Changing an antibody Fv against a PilZ domain protein

Target, a PilZ domain-containing protein from Bacillales: MDDSSRKEPFRYVMNQPIECWLELPAGNSGPGAGKLTEGVLLDLSRSGCKVRTSLNLRFTAGDTKLIIHFQLAEDKLQFEGSVRWGWMFGLGQFQYGIRLDLQEAEEEHLLRELEIWTNTRRAQGL

Starting antibody Fv: VH: EVQLVQSGAEVKKPGESLKISCKGSGYTFTDYWIGWVRQMPGKGLEWMGFIYPGDGHINYAPSFQGQVTISADKSISTAYLQWSSLKASDTAMYYCARVFTESWDIAIDSWGQGTLVTVSS VL: DIQMTQSPSSLSASVGDRVTITCRASQSITNALAWYQQKPGKAPKLLIYAVSKLQSGVPSRFSGSGSGTDFTLTISSLQPEDFATYYCQQDVRQSPTFGQGTKVEIK

Here is the predicted structure of the unmutated complex.
């Protein structure tokens, strides 16, 4: 599976995209701050993810923050992220590359949930 | 082995139409943006635009909007760059290239060999 | 549009020299910045992406650094095969742009 990857350890391509929700942090300017918008998680690693969403962040070339919510296994996860790239796709959709800005405890939490999710997939032949 | 194989060199006269091609192999063609880059003789690289073959969405660089047509036929994993009426100033090397995205990384990781287009009266 | 300006436009250097090429963005950008090498008559070849990550198969004498508006490609000990034109490029938004190029020539 990894022939085309510039592999970072533990990057997972979501063959079935996982639902996520995106919001702008409280205090950020712009319409829709605090409002959850549905998206799908296309890949995930220890340090970041790629998502697809109808949320137009009005992304500039600089740092844009958002909060991403998703559930892999047992716990609902919520992290602040920094948008590193954003490209528009058809039907009003966007893809964003997001670095997760994790505190140490958050990183440990993510890794525990990733391990559970990965083990469940192996047990199911996925 | 990601490969992008372009159609051969073209010699044309001003006012003629032209469609050049770029065939992708070794990857899922519909999952990646593919774009066209112009390099005029002795000059640098200029992005012309990109197509996402999975949904057909096209983004043109502003200076190329309305000047060329980018398209793709996903059934044969091929992208196209097309002029309705060539000008002498269209004389250049044209490359196709694949956009790679993984998580928060993005890069142009594969390039075609180039198609030289010469437009002279 | 984000303009990328490279410096210098050309340079002459000897085998073994340390070569430094800079790229300045017209506004602050993220780390979605890449460097390409192009030899005459050939397609560009990716050297570095995400500012500092080396593409597979690229020699370790190449390195990249920078943030904000200022980015640098360094060749620590120039080799005969490194005489080429180098381009920086930002991929942050849908109109990626290249620097104008830096030609590295033998002295």
């Amino acid at each position: 599976m990894d022939d085309s990857s510039r592999k970072e350890p533990f990057r997972y391509v979501m063959n079935q995209p996982i639902e996520c929700w995106l919001e702008l942090p409280a205090g950020n300017s712009g319409p829709g701050a605090g409002k959850l918008t549905e998206g799908v998680l296309l890949d995930l690693s220890r340090s970041g993810c790629k998502v697809r969403t109808s949320l137009n962040l009005r992304f500039t070339a600089g740092d844009t923050k958002l909060i991403i919510h998703f559930q892999l296994a047992e716990d609902k996860l919520q992290f602040e992220g920094s948008v590193r790239w954003g490209w528009m796709f058809g039907l009003g959709q966007f893809q964003y590359g997001i670095r997760l800005d994790l505190q140490e405890a958050e990183e440990e939490h993510l890794l525990r949930e990733l391990e559970i999710w990965t083990n469940t997939r192996r047990a199911q032949g996925l | 082995e990601v490969q992008l194989v372009q159609s051969g060199a073209e010699v044309k006269k001003p006012g003629e139409s032209l469609k050049i091609s770029c065939k992708g192999s070794g990857y899922t063609f519909t999952d990646y943006w593919i774009g066209w880059v112009r390099q005029m003789p002795g000059k640098g690289l200029e992005w012309m635009g990109f197509i996402y073959p999975g949904d057909g969405h096209i983004n043109y660089a502003p200076s190329f909007q309305g000047q060329v047509t980018i398209s793709a036929d996903k059934s044969i994993s091929t992208a196209y760059l097309q002029w309705s009426s060539l000008k002498a100033s269209d004389t250049a090397m044209y490359y196709c290239a694949r956009v790679f995205t993984e998580s928060w990384d993005i890069a142009i990781d594969s390039w075609g060999q180039g198609t030289l287009v010469t437009v002279s009266s | 549009d984000i303009q990328m300006t490279q410096s210098p436009s050309s340079l002459s250097a000897s085998v073994g020299d340390r070569v430094t090429i800079t790229c300045r963005a017209s506004q602050s950008i993220t780390n979605a910045l890449a460097w390409y090498q192009q030899k005459p008559g050939k397609a560009p070849k990716l050297l570095i992406y995400a500012v500092s990550k080396l593409q597979s198969g690229v020699p370790s004498r190449f390195s990249g650094s920078g943030s904000g508006t200022d980015f640098t490609l360094t060749i620590s000990s120039l080799q005969p095969e490194d005489f080429a034109t180098y381009y920086c490029q930002q991929d942050v938004r849908q109109s990626p742009t290249f620097g104008q190029g830096t030609k590295v020539e033998i002295k």

Binder residues carry H: or L: for the heavy or light chain, and target residues have no prefix. Numbering is sequential along each chain rather than by an antibody scheme. Every structure here is predicted, and every binding outcome is computed, not measured.

The site is mostly strands, centered on Arg84 to Gly90. Both binder chains surround Trp87, while heavy-chain rings gather at Phe89. CDR-H3 reaches from Arg11 and Asp43 across to Arg84 and Arg99, and the light chain covers the loop from Phe59 to Gly62. Each mutant is made from, and compared with, the best design so far, called the incumbent.

1. H:Phe50Leu and H:Asp55Arg together replace a ring that rests on Trp87 and an acid that hydrogen-bonds to the Gly90 backbone. The predicted loss is large, and the starting design remains the incumbent. The mutant cannot be placed reliably on the target, so no new contacts explain the result, and neither change can be blamed alone.

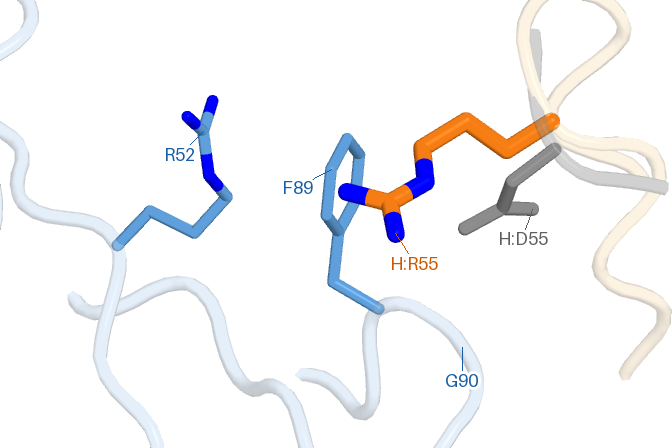
H:Asp55Arg near Arg52, Phe89 and Gly90, with the old side chain gray, the new one orange and target residues blue. Only one of the repeated predictions is pictured each time, with dashes for its possible hydrogen bonds; only those that persist from model to model count as bonds in the text.

2. H:Phe50Ser exchanges the ring against Trp87 for a small polar side chain. The mutant ranks better and becomes the incumbent. The serine only grazes Trp87; elsewhere, H:Ser103 gains a hydrogen bond to Ser45 and L:Ile29 loses its packing against Ala61. Removing bulk may ease crowding around Trp87 and let neighboring loops settle.

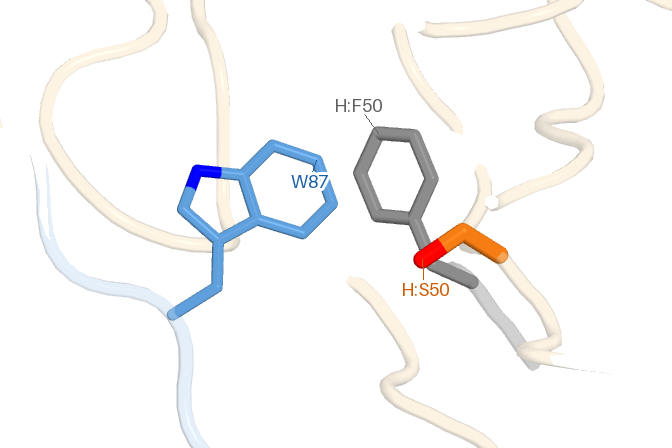
H:Phe50Ser beside Trp87.

3. H:Ser103Thr adds a methyl group to a CDR-H3 residue that hydrogen-bonds to Asp43, Ser45 and the backbones of Gly48 and Cys49. The predicted effect is neutral, so serine stays. Threonine lies against Gly48 and Cys49 and bonds through its backbone to Asp43 and Trp85. Added packing may offset the lost side-chain hydrogen bonds.

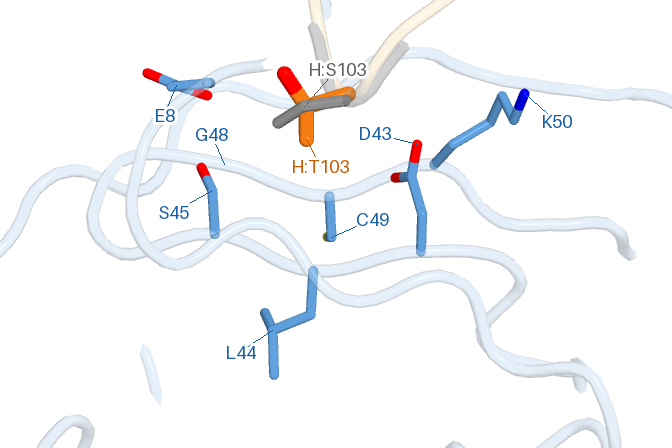
H:Ser103Thr among Asp43, Ser45, Gly48 and Cys49.

4. H:Glu102Phe removes an acid that forms a salt bridge with Arg6 and leans on Arg11. This mutant is expected to be a stronger binder and is carried forward. The ring contacts Arg11, Asp43 and Ser45, and framework residue H:Trp47 now meets Trp87. Even polar residues offer surface for a ring to cover, and here that coverage seems worth more than the salt bridge.

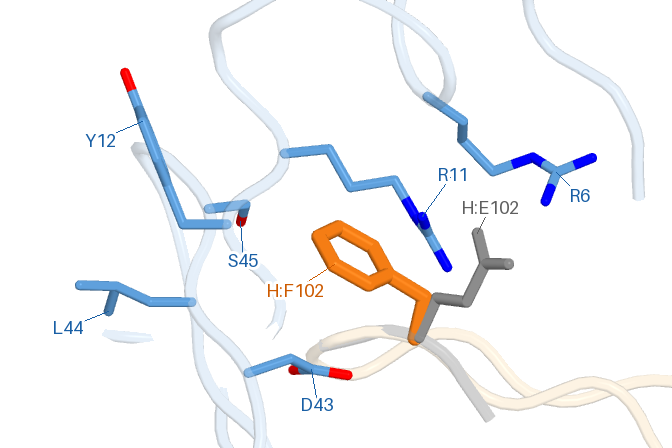
H:Glu102Phe with Arg6, Arg11, Asp43 and Ser45.

5. H:Asp55Trp enlarges a CDR-H2 residue that, in the incumbent, touches Phe89. The mutant ranks about the same and is set aside. Tryptophan spreads over Arg52, Phe89, Gly90, Leu91 and Gln93, but hydrogen bonds from H:Asp105 to Trp85 and from L:Arg93 to Phe59 disappear. Local gains may be cancelled by losses elsewhere.

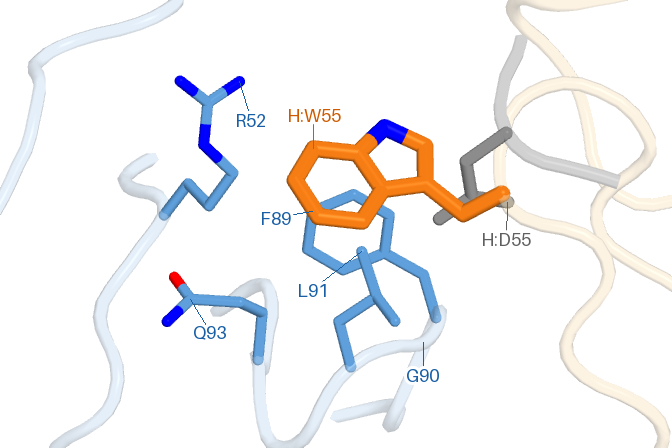
H:Asp55Trp with Arg52, Phe89, Gly90, Leu91 and Gln93.

6. H:Tyr52Lys puts a flexible, charged side chain in place of a ring that lies against Phe89. The calculation disfavors it, and tyrosine stays. Lysine still reaches Phe89, while L:Arg93 loses its bond to the Phe59 backbone. A thin chain with a charged tip is probably a poorer partner for Phe89 than a broad aromatic ring.

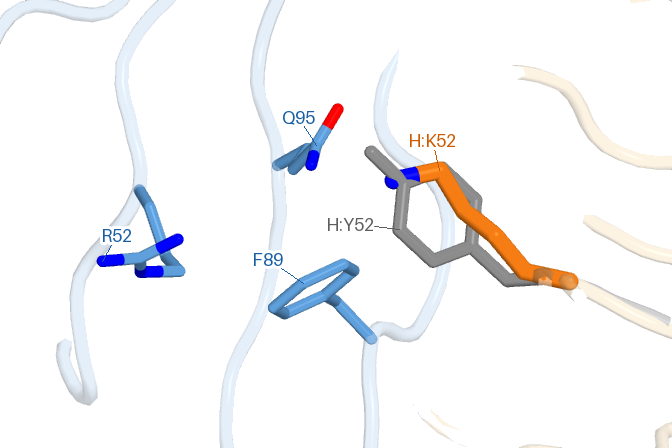
H:Tyr52Lys near Arg52, Phe89 and Gln95.

7. H:Trp33Phe comes with H:Trp104Asp. The first tryptophan contacts Trp87 and Phe89; the second hydrogen-bonds to Ser47 and sits against Arg84, Gly97, Ile98 and Arg99. The result is a predicted gain, and both changes enter the incumbent. H:Phe33 keeps both aromatic partners. H:Asp104 keeps the same packing neighbors, gives up Ser47 and gains a backbone hydrogen bond to Trp85. An acid plausibly suits the nearby arginines, although no salt bridge is modelled and the credit cannot be divided between the changes.

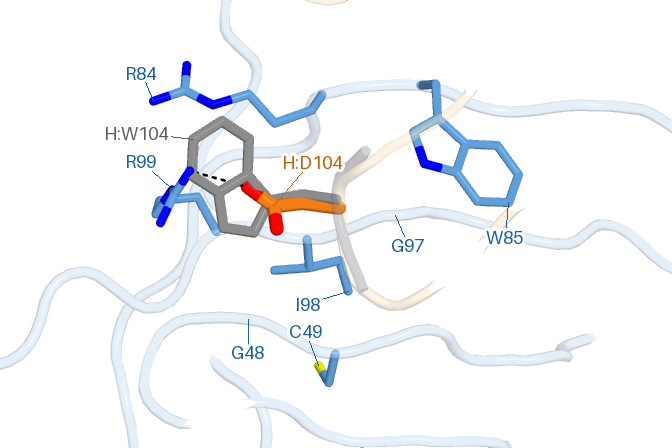
H:Trp104Asp among Arg84, Trp85, Gly97, Ile98 and Arg99.

8. H:Gly26Ala alters a CDR-H1 position that has no consistent contact with the target. The calculation shows no preference, and glycine is retained. Alanine does not engage the target either, which likely explains the indifference.

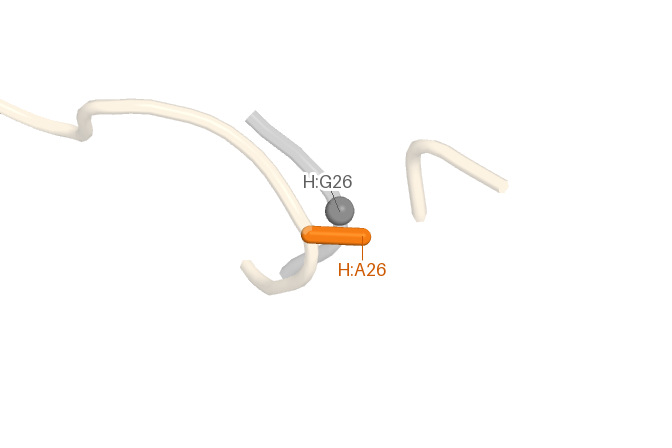
H:Gly26Ala, with no target residue close enough to draw.

9. L:Arg93His replaces a CDR-L3 residue that hydrogen-bonds to the Phe59 backbone. Neither a gain nor a loss is predicted, so the incumbent stands. Histidine touches Thr60 and bonds through its backbone to Trp87, while L:Thr30 loses contact with Gly62. This looks like an even trade.

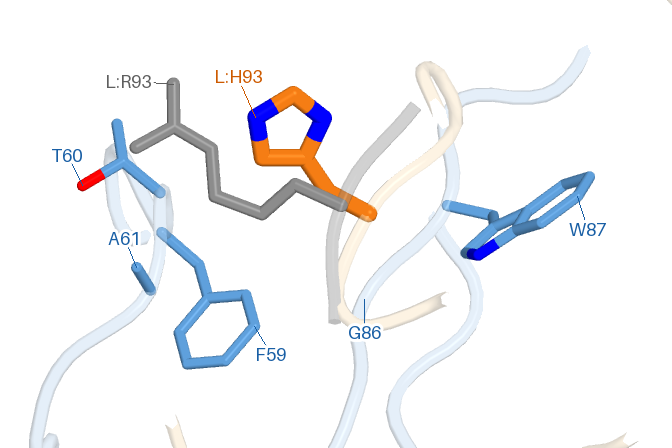
L:Arg93His near Phe59, Thr60 and Trp87.

10. H:Tyr52Phe removes the hydroxyl from the ring beside Phe89. The mutant ranks roughly level with the incumbent and is not kept. Phenylalanine preserves the Phe89 contact. Read alongside the lysine in mutant 6, this suggests that the ring matters and the hydroxyl adds little.

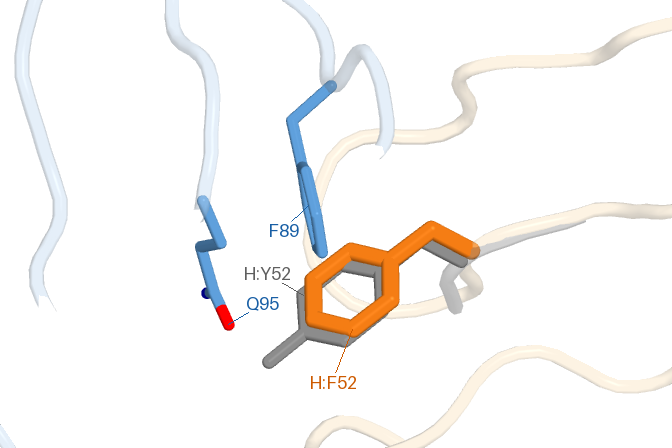
H:Tyr52Phe beside Phe89 and Gln95.

11. H:Asp104Gln substitutes a longer, neutral amide for the acid that sits by Arg84, Gly97, Ile98 and Arg99 and bonds through its backbone to Trp85. A much weaker binder is expected, so aspartate stays. The pose shifts, leaving glutamine against Met88 and Phe94, and H:Ser103 loses its bonds to Ser45 and Cys49. Glutamine may fail to hold the loop in place because it offers neither aspartate's charge nor the broad surface of the original tryptophan.

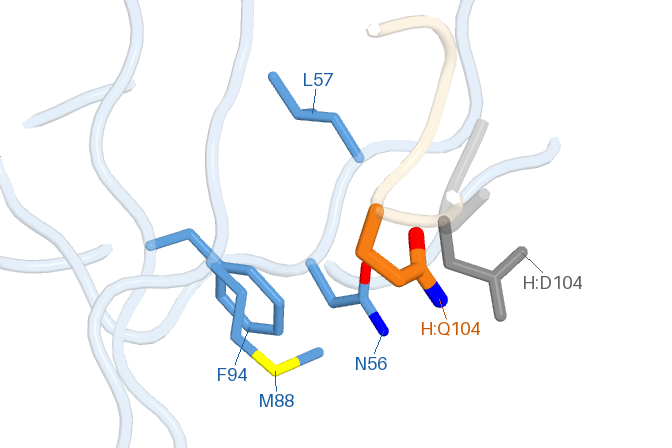
H:Asp104Gln near Met88 and Phe94, with the old binder laid onto the new pose.

12. H:Ser50Ile and H:Phe102Thr replace a serine that just brushes Trp87 and a ring that covers Arg11, Asp43 and Ser45. The predicted effect is strongly negative, and neither change is kept. Isoleucine presses against Trp87. Threonine retains only Arg11 of the ring's partners and adds a backbone bond to Trp85. H:Ser103 trades its bonds to Asp43, Ser45 and Gly48 for packing against Cys49 and a backbone bond to Ile98. Renewed crowding at Trp87, loss of the ring, or both could be responsible.

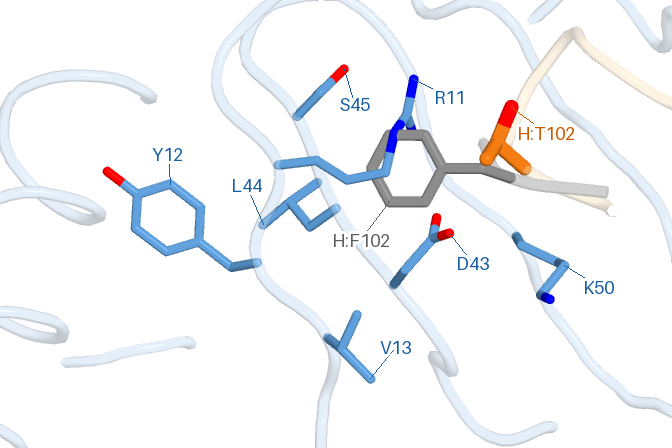
H:Phe102Thr with Arg11, Asp43 and Ser45.

13. H:Asp104Lys reverses the charge of the residue lying against Arg84, Gly97, Ile98 and Arg99. The mutant ranks far worse and is dropped. No dependable pose emerges, so there are no contacts to inspect, but repulsion between lysine and the arginines is a reasonable guess.

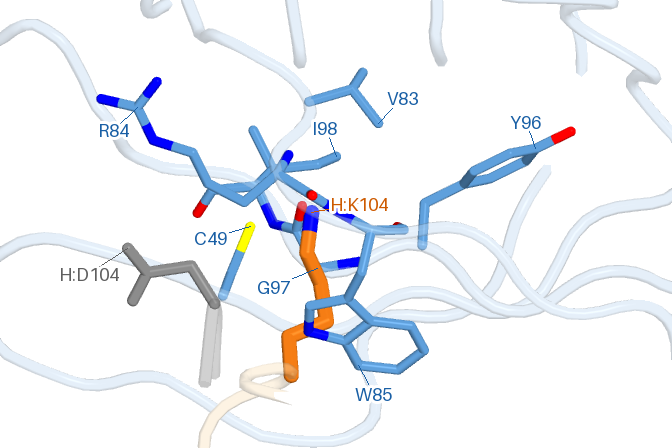
H:Asp104Lys near Arg84, Trp85, Gly97 and Ile98, with the mutant laid onto the earlier design's pose.

14. H:Phe33Ala cuts the side chain touching Trp87 and Phe89 back to a methyl group. It is heavily disfavored by the calculation, and phenylalanine remains. The binder's placement becomes uncertain. Since tryptophan and phenylalanine both support the interface from here, a side chain large enough to span the two target rings is probably needed.

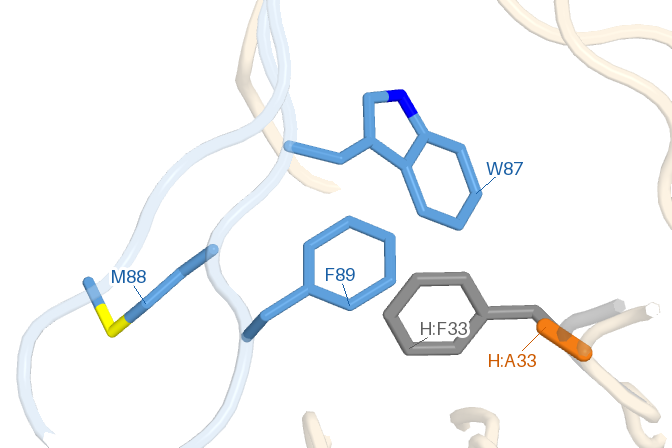
H:Phe33Ala near Trp87, Met88 and Phe89, with the mutant laid onto the earlier design's pose.

15. H:Phe102Gly removes the ring over Arg11, Asp43 and Ser45, while L:Ile29Val shortens a side chain in marginal contact with Ala61. The pair brings a large predicted loss, leaving the incumbent unchanged. Glycine makes only a backbone bond to Trp85, and valine has no lasting contact. H:Ser103 rearranges much as in mutant 12, here losing its bonds to Asp43, Gly48 and Cys49. The repetition suggests that H:Phe102 helps position its neighbor, though neither mutant tests the ring's removal alone.

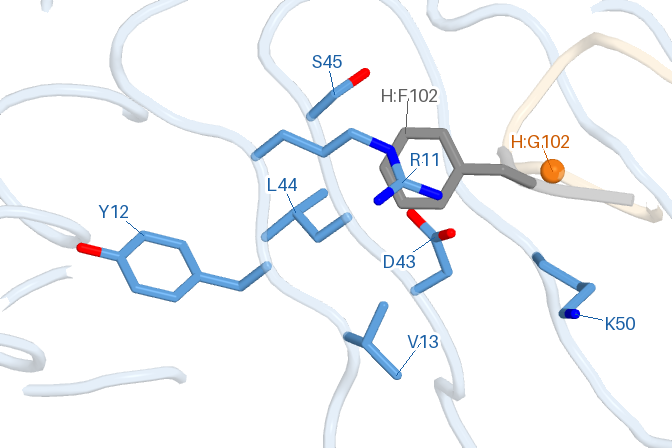
H:Phe102Gly with Arg11, Asp43 and Ser45.

The best design overall is mutant 7, which carries H:Trp33Phe, H:Phe50Ser, H:Glu102Phe and H:Trp104Asp. It ranks far better than the start, and its interface is predicted with confidence.

Final sequence: VH: EVQLVQSGAEVKKPGESLKISCKGSGYTFTDYFIGWVRQMPGKGLEWMGSIYPGDGHINYAPSFQGQVTISADKSISTAYLQWSSLKASDTAMYYCARVFTFSDDIAIDSWGQGTLVTVSS VL: DIQMTQSPSSLSASVGDRVTITCRASQSITNALAWYQQKPGKAPKLLIYAVSKLQSGVPSRFSGSGSGTDFTLTISSLQPEDFATYYCQQDVRQSPTFGQGTKVEIK

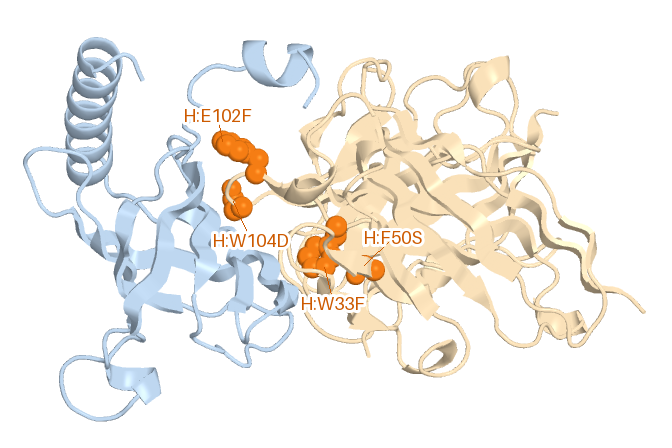
The whole final complex, with the target pale blue, the binder pale orange and the side chains that differ from the start as orange spheres.

Against this target, the predictions favor a largely nonpolar cradle for Trp87 and Phe89, with aromatic rings at H:33 and H:52 and a small residue such as serine at H:50. H:Trp47, H:Val99, H:Ile106 and L:Pro96 also line Trp87, and L:Thr30, L:Asp91, L:Val92 and L:Gln94 supply hydrogen bonds, though none of these is tested by a change. In CDR-H3, the favored pattern is phenylalanine at H:102 over Arg11, Asp43 and Ser45, serine or threonine at H:103, and aspartate at H:104 near Arg84 and Arg99.

The predictions argue against alanine at H:33, lysine at H:52, and glutamine or lysine at H:104. Paired changes also caution, less firmly, against bulky aliphatic residues at H:50, arginine at H:55 and small residues at H:102. H:26 and L:93 tolerate the changes tried, and the wider contact made by tryptophan at H:55 brings no predicted benefit.